# Fitting a minibinder to HMGB1

A phenylalanine near the start of a short helix is the landmark of this site on high mobility group protein B1 (HMGB1), a protein that binds and bends DNA. Around it lies a mix of aromatic rings, serines and basic side chains, facing a 65-residue, three-helix minibinder.

Target sequence: MGKGDPKKPRGKMSSYAFFVQTCREEHKKKHPDASVNFSEFSKKCSERWKTMSAKEKGKFEDMAKADKARYEREMKTYIPPKGETKKKFKDPNAPKRPPSAFFLFCSEYRPKIKGEHPGLSIGDVAKKLGEMWNNTAADDKQPYEKKAAKLKEKYEKVRSMVCLVVADDT

Starting binder: SAEDIRIDLINAALTILELAKVPKEDAIDVLQDLLDEDADELSEEEIEDIKADLVIIVDIYVEDQ

Co-folded model of the target and the binder:
Amino acid sequence: MGKGDPKKPRGKMSSYAFFVQTCREEHKKKHPDASVNFSEFSKKCSERWKTMSAKEKGKFEDMAKADKARYEREMKTYIPPKGETKKKFKDPNAPKRPPSAFFLFCSEYRPKIKGEHPGLSIGDVAKKLGEMWNNTAADDKQPYEKKAAKLKEKYEKVRSMVCLVVADDT
Amino acid sequence: SAEDIRIDLINAALTILELAKVPKEDAIDVLQDLLDEDADELSEEEIEDIKADLVIIVDIYVEDQ
């Protein structure tokens, strides 16, 4: 969703985001036709970032500081269009999207992982759950997929009702 | 550290987007579900910083697809 007001300045990038961009550009240079597994690539980027010296990280922090200044300068002169469209159907009363099959799996196994490994970070627990899911046979995934499909069906019906209520109150 | 927690949550969200085939435009909902299930100790400022980073990083990967 990068297509809004073309006059709106680009969003600012954090130091880690600049680093991820650099990692992605390096990977594309070495492997120009390869697709990337987002989760594995991001994991490798984060592992590199954690081992980098403060001096090396400082370069990206300088980039982020400069980009923040750029963003703030451009936002001072940016005038949003008058008569913006009606509020999008993303108000806080909108129903949340239904959980995926993976999230249903996680709900079952997350307590077990946290119990067995109480010192793990949130992300490490999610990585273990992702690895377990990847190693789960398709037949064993199917109950979660069926439940997720039912919840998605229910969500679509509720969303239609909420949408009619919001739109019809004129 | 707060930075380590931020990066861990971003990686967890990206793992879920990739493995569960969740649309990229729903990345913030994925992160919120993780926070609702796992994390309680983050300030609202820290959460907003993590959300901003996640959006940018997803865009880096989507632009390359």

All structures and effects here are computed predictions, not measurements. Each trial edits the running best and is compared with it.

## Helix 2 and the polar side of helix 1

Q: What does Asp36→Thr do in the binder's helix 2?

A: Predicted affinity is essentially unchanged. Neither side chain makes steady contact with the target, so this charge probably matters little to the interface. The starting design remains the running best.

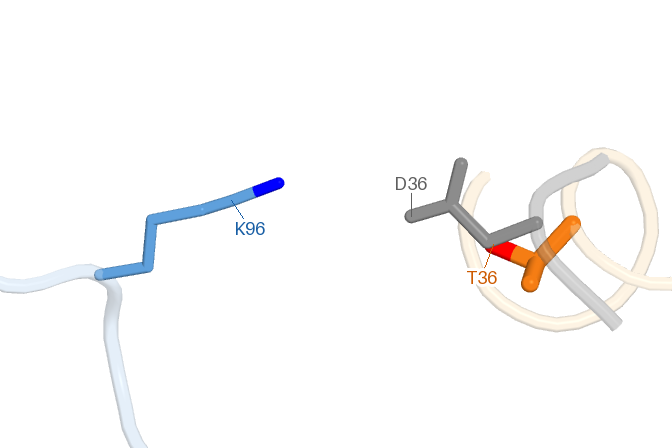
Asp36→Thr near the target's Lys96, with the old side chain gray, the new one orange and target residues blue, as in all close-ups. Only one of the repeated predictions is pictured each time, with dashes for its possible hydrogen bonds; the discussion ignores those that don't recur across predictions.

Q: What about Asp8→Glu, in helix 1?

A: It is predicted to be tolerated, with no gain to carry forward. Both acids hydrogen-bond to the target's Ser121. The longer glutamate also rests against Ile122, bonds to the Gly123 backbone and avoids the like charge of Asp124, yet the tidier contacts make little difference.

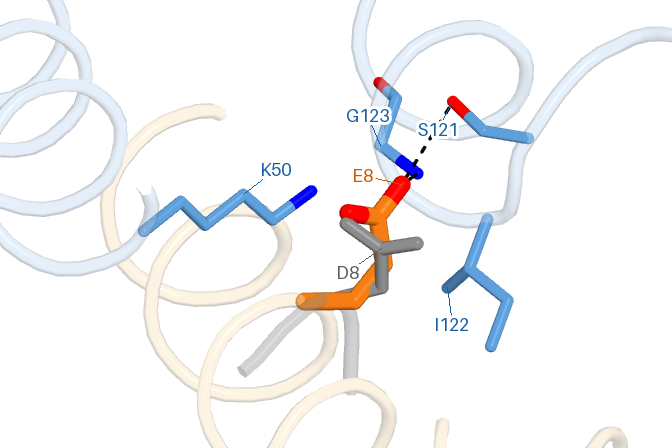
Asp8→Glu with the target's Lys50, Ser121, Ile122 and Gly123.

## The end of helix 1 and the face of helix 2

Q: How does Glu18→Phe fare, late in helix 1?

A: The design is expected to be a stronger binder, and becomes the running best. Glutamate lay against the target's Asn37 and Phe38 and hydrogen-bonded to the Phe38 backbone; phenylalanine keeps only Asn37. Elsewhere, binder Arg6, Ile10 and Ala12 gain packing on the target's Ser14, Tyr16 and Lys127, so the benefit may lie in how the whole helix sits.

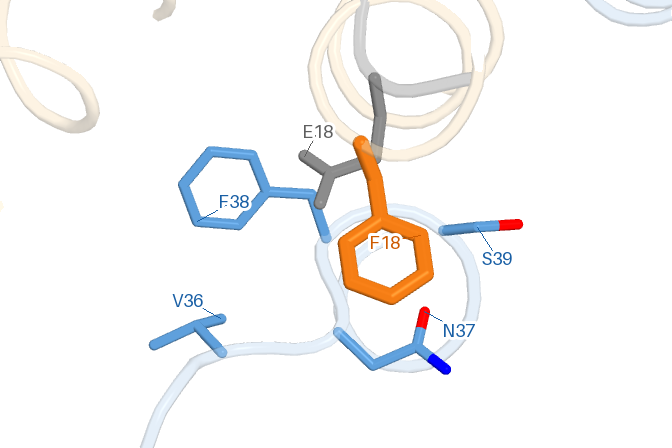
Glu18→Phe beside the target's Asn37, Phe38 and Ser39, with the old binder laid onto the new pose.

Q: What follows from Leu9→Met and Phe18→Tyr in helix 1, with Ala39→Arg in a loop?

A: Predicted affinity holds about level, so the running best stays. Met9 and Tyr18 keep their predecessors' target partners, Ile122 and Asn37, as similar side chains might. Ala39 only grazed Ile122, and arginine finds no lasting partner.

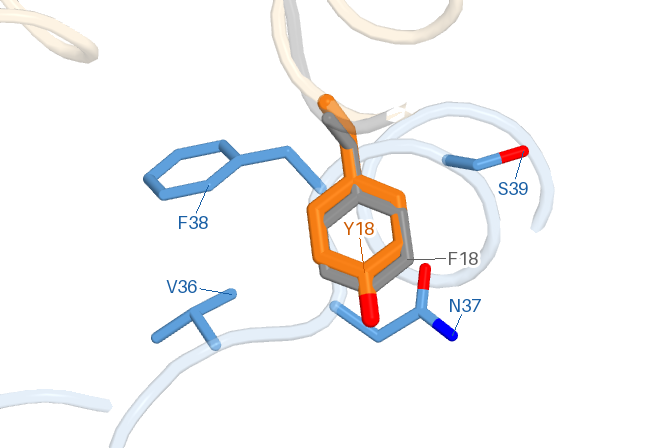
Phe18→Tyr with the target's Val36, Asn37, Phe38 and Ser39.

Q: And Ile7→Lys and Phe18→Met, together with Asp33→Gly in helix 2?

A: Predicted affinity falls sharply. Lys7 keeps the target's Tyr16 and adds Trp49, but brings a charge to an aromatic patch. Met18 shifts from Asn37 to Phe38 and Ser39. Gly33 gives up the aspartate's packing on Phe103, and glycine tends to loosen helices. Any of the three could contribute.

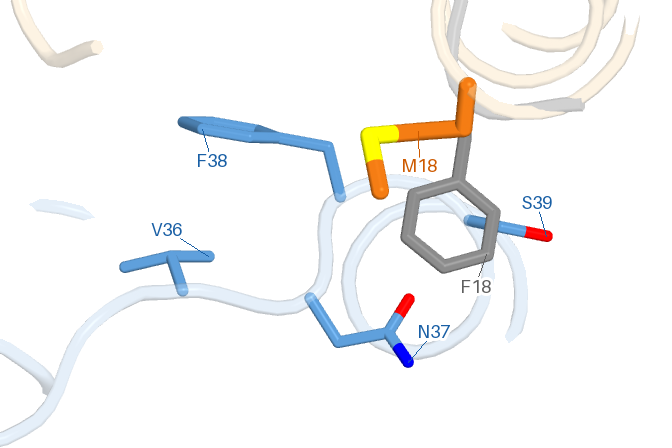
Phe18→Met with the target's Val36, Asn37, Phe38 and Ser39.

Q: What happens with Arg6→Asn in helix 1 and Leu34→Tyr in helix 2?

A: The pair is predicted to be severely damaging. Asn6 hardly reaches the target's Ser14, where arginine rested, and Tyr34 keeps Ala126 but loses the leucine's contact with Arg110. The binder shifts, shedding hydrogen bonds to the target's Ser39 and Ser42. Perhaps the ring fits poorly, though neither edit is tested alone.

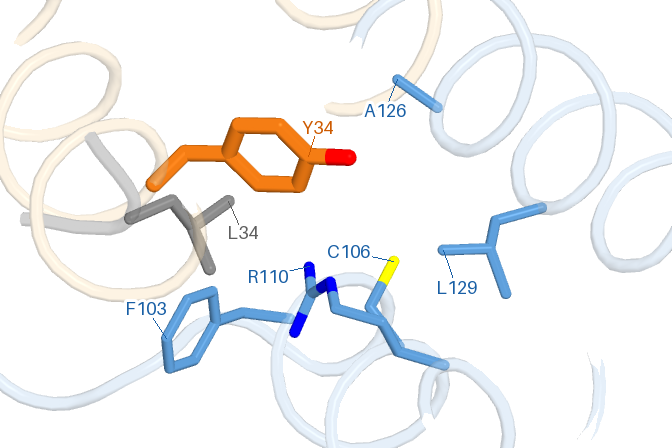
Leu34→Tyr among the target's Phe103, Cys106, Arg110 and Ala126, with the old binder laid onto the new pose.

## Across the three helices

Q: What do Asn11→Asp and Leu17→Ile do in helix 1?

A: This design is predicted to bind better, and both edits join the running best. Asn11 hydrogen-bonded to the target's Ser42 and Ser46, whereas aspartate forms a salt bridge with Lys127. Ile17 settles against Phe38, which leucine only brushed. Charge pairing, closer packing or both may be responsible.

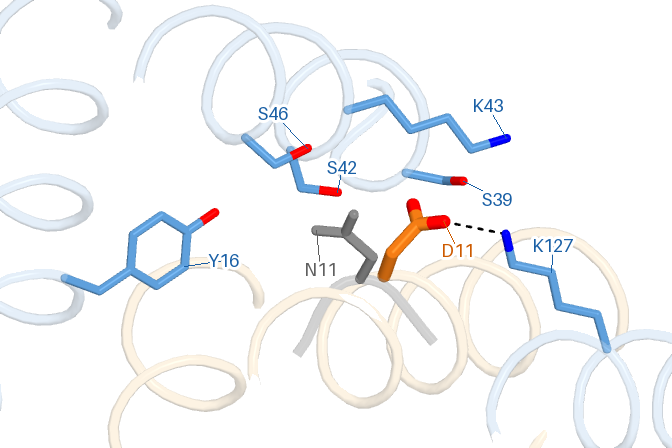
Asn11→Asp with the target's Ser42, Ser46 and Lys127.

Q: How does Ile56→Thr play out in helix 3?

A: Predicted affinity falls. Both residues touch the target's Met13, but the smaller, polar threonine is probably a poorer match for its greasy side chain. Farther off, binder Leu14 and Ile17 lose contact with the target's Phe38.

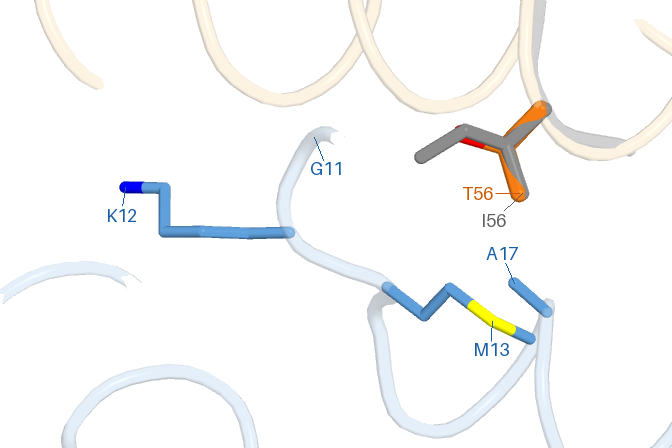
Ile56→Thr with the target's Gly11, Lys12, Met13 and Ala17.

Q: What if helix 2 takes Ala27→Tyr and Glu37→Tyr?

A: The result is expected to be a much weaker binder. Ala27 only skimmed the target's Phe102, and tyrosine makes no steady contact; position 37 stays marginal to Arg110. These slight local changes don't explain the drop, although helix 1 also loses contacts with the target's Gly123 and Tyr16.

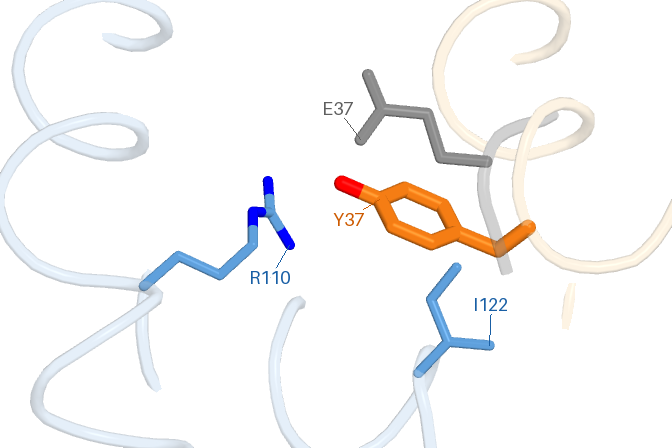
Glu37→Tyr with the target's Arg110 and Ile122.

Q: And Leu14→Gln in helix 1, with Glu25→Asp in helix 2?

A: The design is predicted to bind worse. Gln14 trades the leucine's packing on the target's Phe38 for a hydrogen bond to Ser42, and binder Ile17 loses Phe38 too. Either acid at 25 scarcely meets Arg97, so lost hydrophobic cover on Phe38 is the likelier cause.

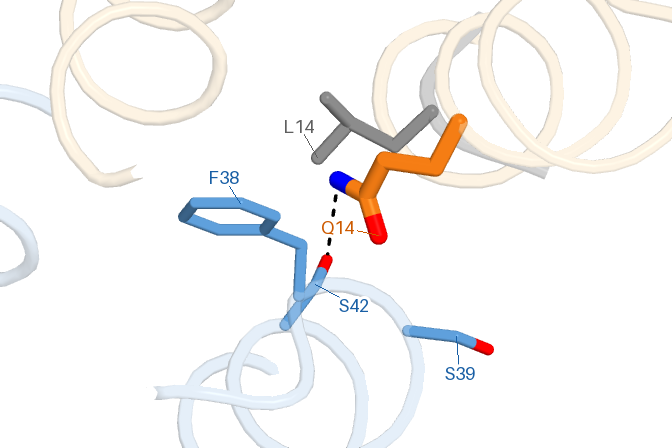
Leu14→Gln with the target's Phe38, Ser39 and Ser42.

Q: What does Asp26→His do early in helix 2?

A: It is predicted to be damaging. Both side chains lie against the target's Ser100, so the contacts offer no explanation. Losing a negative charge near the target's Arg97 is one possibility.

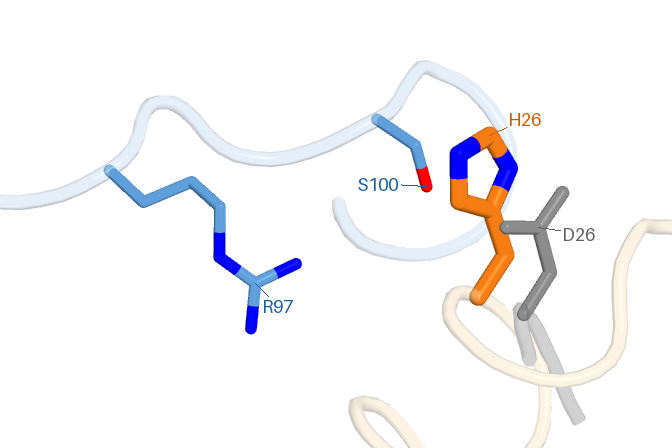
Asp26→His with the target's Arg97 and Ser100.

## The surface around the target's Tyr16 and Phe38

Q: How do Ile7→Met, Phe18→Gln and Leu34→Met fare together?

A: They are predicted to be tolerated, leaving the running best in place. Met7 adds the target's Ser46 and Trp49 to Tyr16 and Lys50, while Met34 adds Ile122 and Val125 to Arg110 and Ala126. Gln18 drops Ser39, which Phe18 touches in the running best, but hydrogen-bonds to the Phe38 backbone. Broader contact brings no clear gain.

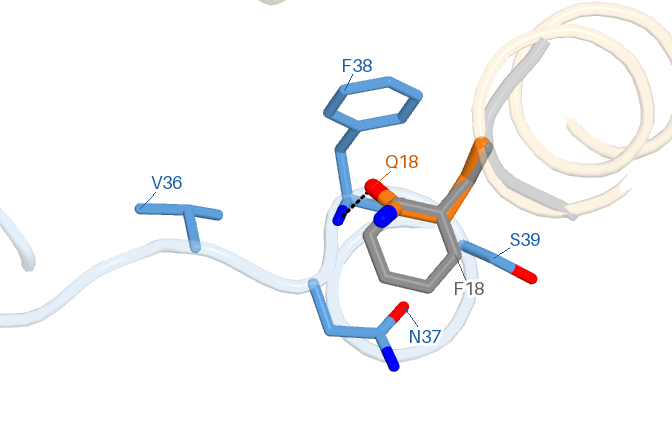
Phe18→Gln with the target's Val36, Asn37, Phe38 and Ser39.

Q: What about Glu3→His and Ile17→Val in helix 1, plus Ile57→Lys in helix 3?

A: A weaker binder is expected. Glu3 had a hydrogen bond to the target's Trp49 and a salt bridge to Lys57, Ile17 touched Phe38, and Ile57 covered Tyr16, Ala17 and Val20. None of the replacements holds a steady contact, and the binder shifts. Lysine seems ill suited to that nonpolar patch, but the three losses cannot be separated.

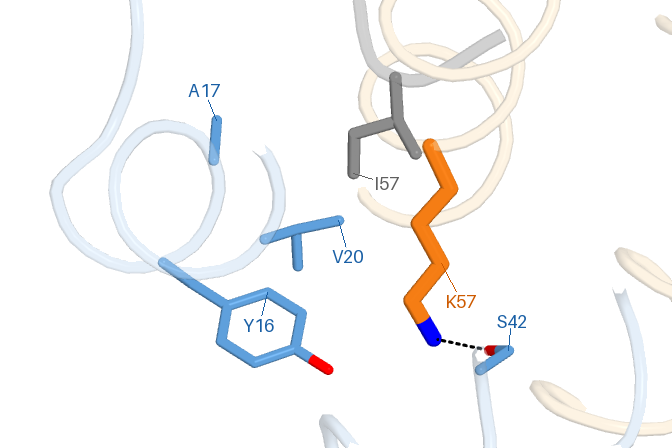
Ile57→Lys with the target's Tyr16, Ala17, Val20 and Ser42.

## Helix 2 and the loop before it

Q: What comes of Leu9→Gln, the loop edit Val22→Met, and Asp38→Tyr at the end of helix 2?

A: Predicted affinity falls steeply. Gln9 all but leaves the target's Ile122, while Met22 keeps Phe102 and adds Trp133. Tyr38 still touches Ile122 but cannot replace the aspartate's salt bridge to Lys114. Binder Glu37 picks up that lysine, apparently without making up the difference.

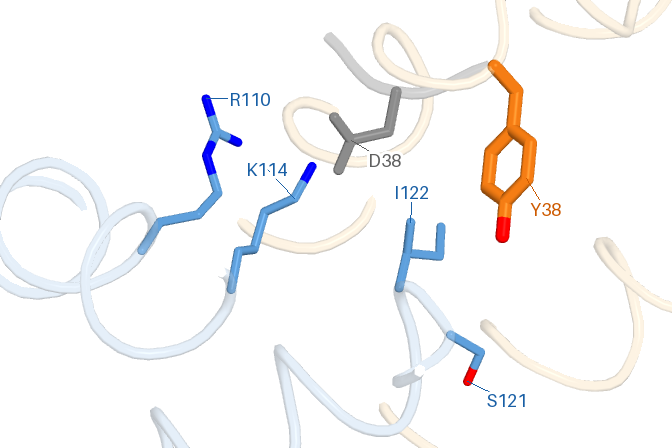
Asp38→Tyr with the target's Arg110, Lys114, Ser121 and Ile122.

Q: What does Asp29→Glu do in helix 2?

A: Predicted affinity barely moves, and the edit is not kept. Glutamate retains packing on the target's Phe103 but loses the salt bridge to Arg97, suggesting that this particular pairing is dispensable.

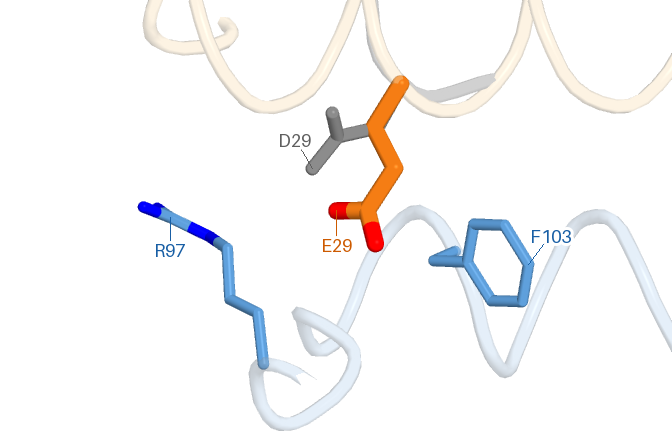
Asp29→Glu with the target's Arg97 and Phe103.

Q: And Val22→Ile with Asp38→Leu?

A: The design is predicted to bind far worse. Ile22 adds the target's Trp133 to Phe102, and Leu38 keeps Ile122 without the Lys114 salt bridge. Both trials that remove Asp38 also enlarge Val22, so the cause could be lost charge, crowding near Trp133, or both.

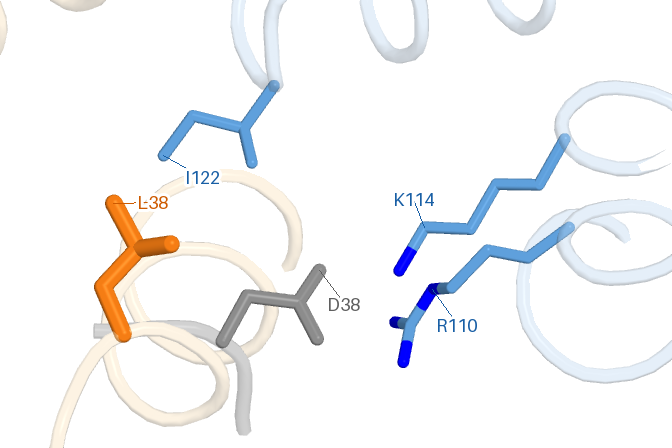
Asp38→Leu with the target's Arg110, Lys114 and Ile122.

## Helices 1 and 3

Q: What do Thr15→Tyr and Phe18→Gln in helix 1 do alongside Tyr61→Leu in helix 3?

A: The combination is predicted to be advantageous, and all three are kept. Tyr15 stays against the target's Lys127 and swaps threonine's hydrogen bond to Ser39 for one to Glu131. Gln18 keeps the packing on Asn37, Phe38 and Ser39 and adds a bond to the Phe38 backbone. Leu61 retains Val20, Phe41 and Ser42 and gains Arg24. No single edit can be credited.

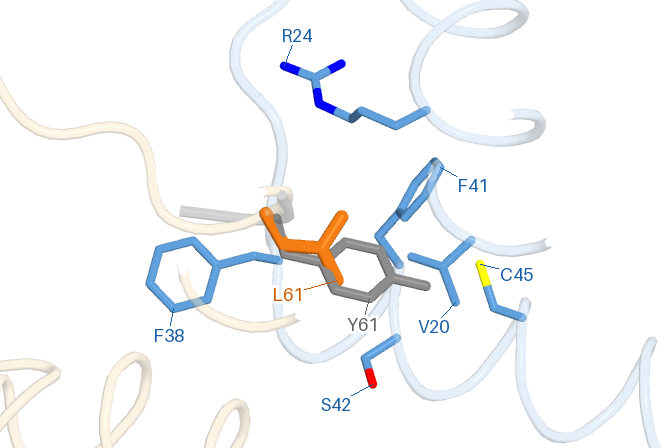
Tyr61→Leu with the target's Val20, Arg24, Phe38, Phe41 and Ser42.

## The whole interface

That design is the overall best, with a confidently modelled interface and predicted affinity far above the start. Its net edits are Asn11→Asp, Thr15→Tyr, Leu17→Ile, Glu18→Gln and Tyr61→Leu.

Final binder: SAEDIRIDLIDAALYIIQLAKVPKEDAIDVLQDLLDEDADELSEEEIEDIKADLVIIVDILVEDQ

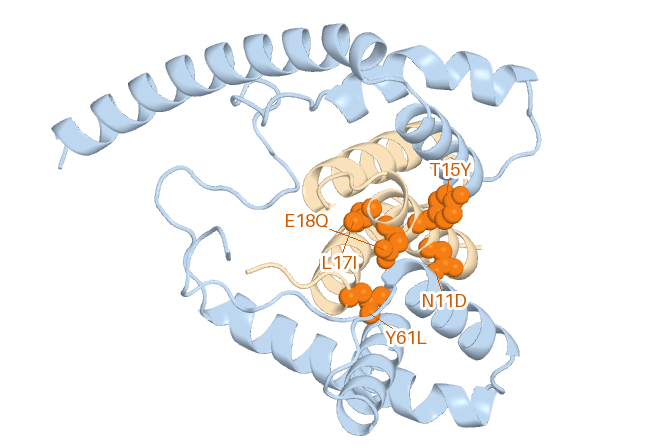
The final complex, with the target pale blue, the binder pale orange and side chains that differ from the start as orange spheres.

What does this target want? The predictions favor hydrophobic side chains at binder positions 14 and 17 against the target's Phe38, at 56 against Met13, at 7 and 57 against Tyr16, and at 34 against Ala126. Leucine at 61 fits beside Val20 and Phe41.

Polar partners complete the modelled fit. Binder Asp11 now bonds to the target's Ser42 and Ser46 in place of its earlier salt bridge, and Tyr15 reaches Glu131. Position 18 accommodates an aromatic ring or glutamine. Acids are worth keeping at 26 and, less certainly, at 3 and 38, which pair with the target's Lys57 and Lys114.

The predictions discourage polar or charged replacements on the hydrophobic patches, glycine at 33, new tyrosines along helix 2, and extra bulk at 22. Most of those warnings come from combined edits; the clearest single-edit cases are for keeping Ile56 and Asp26.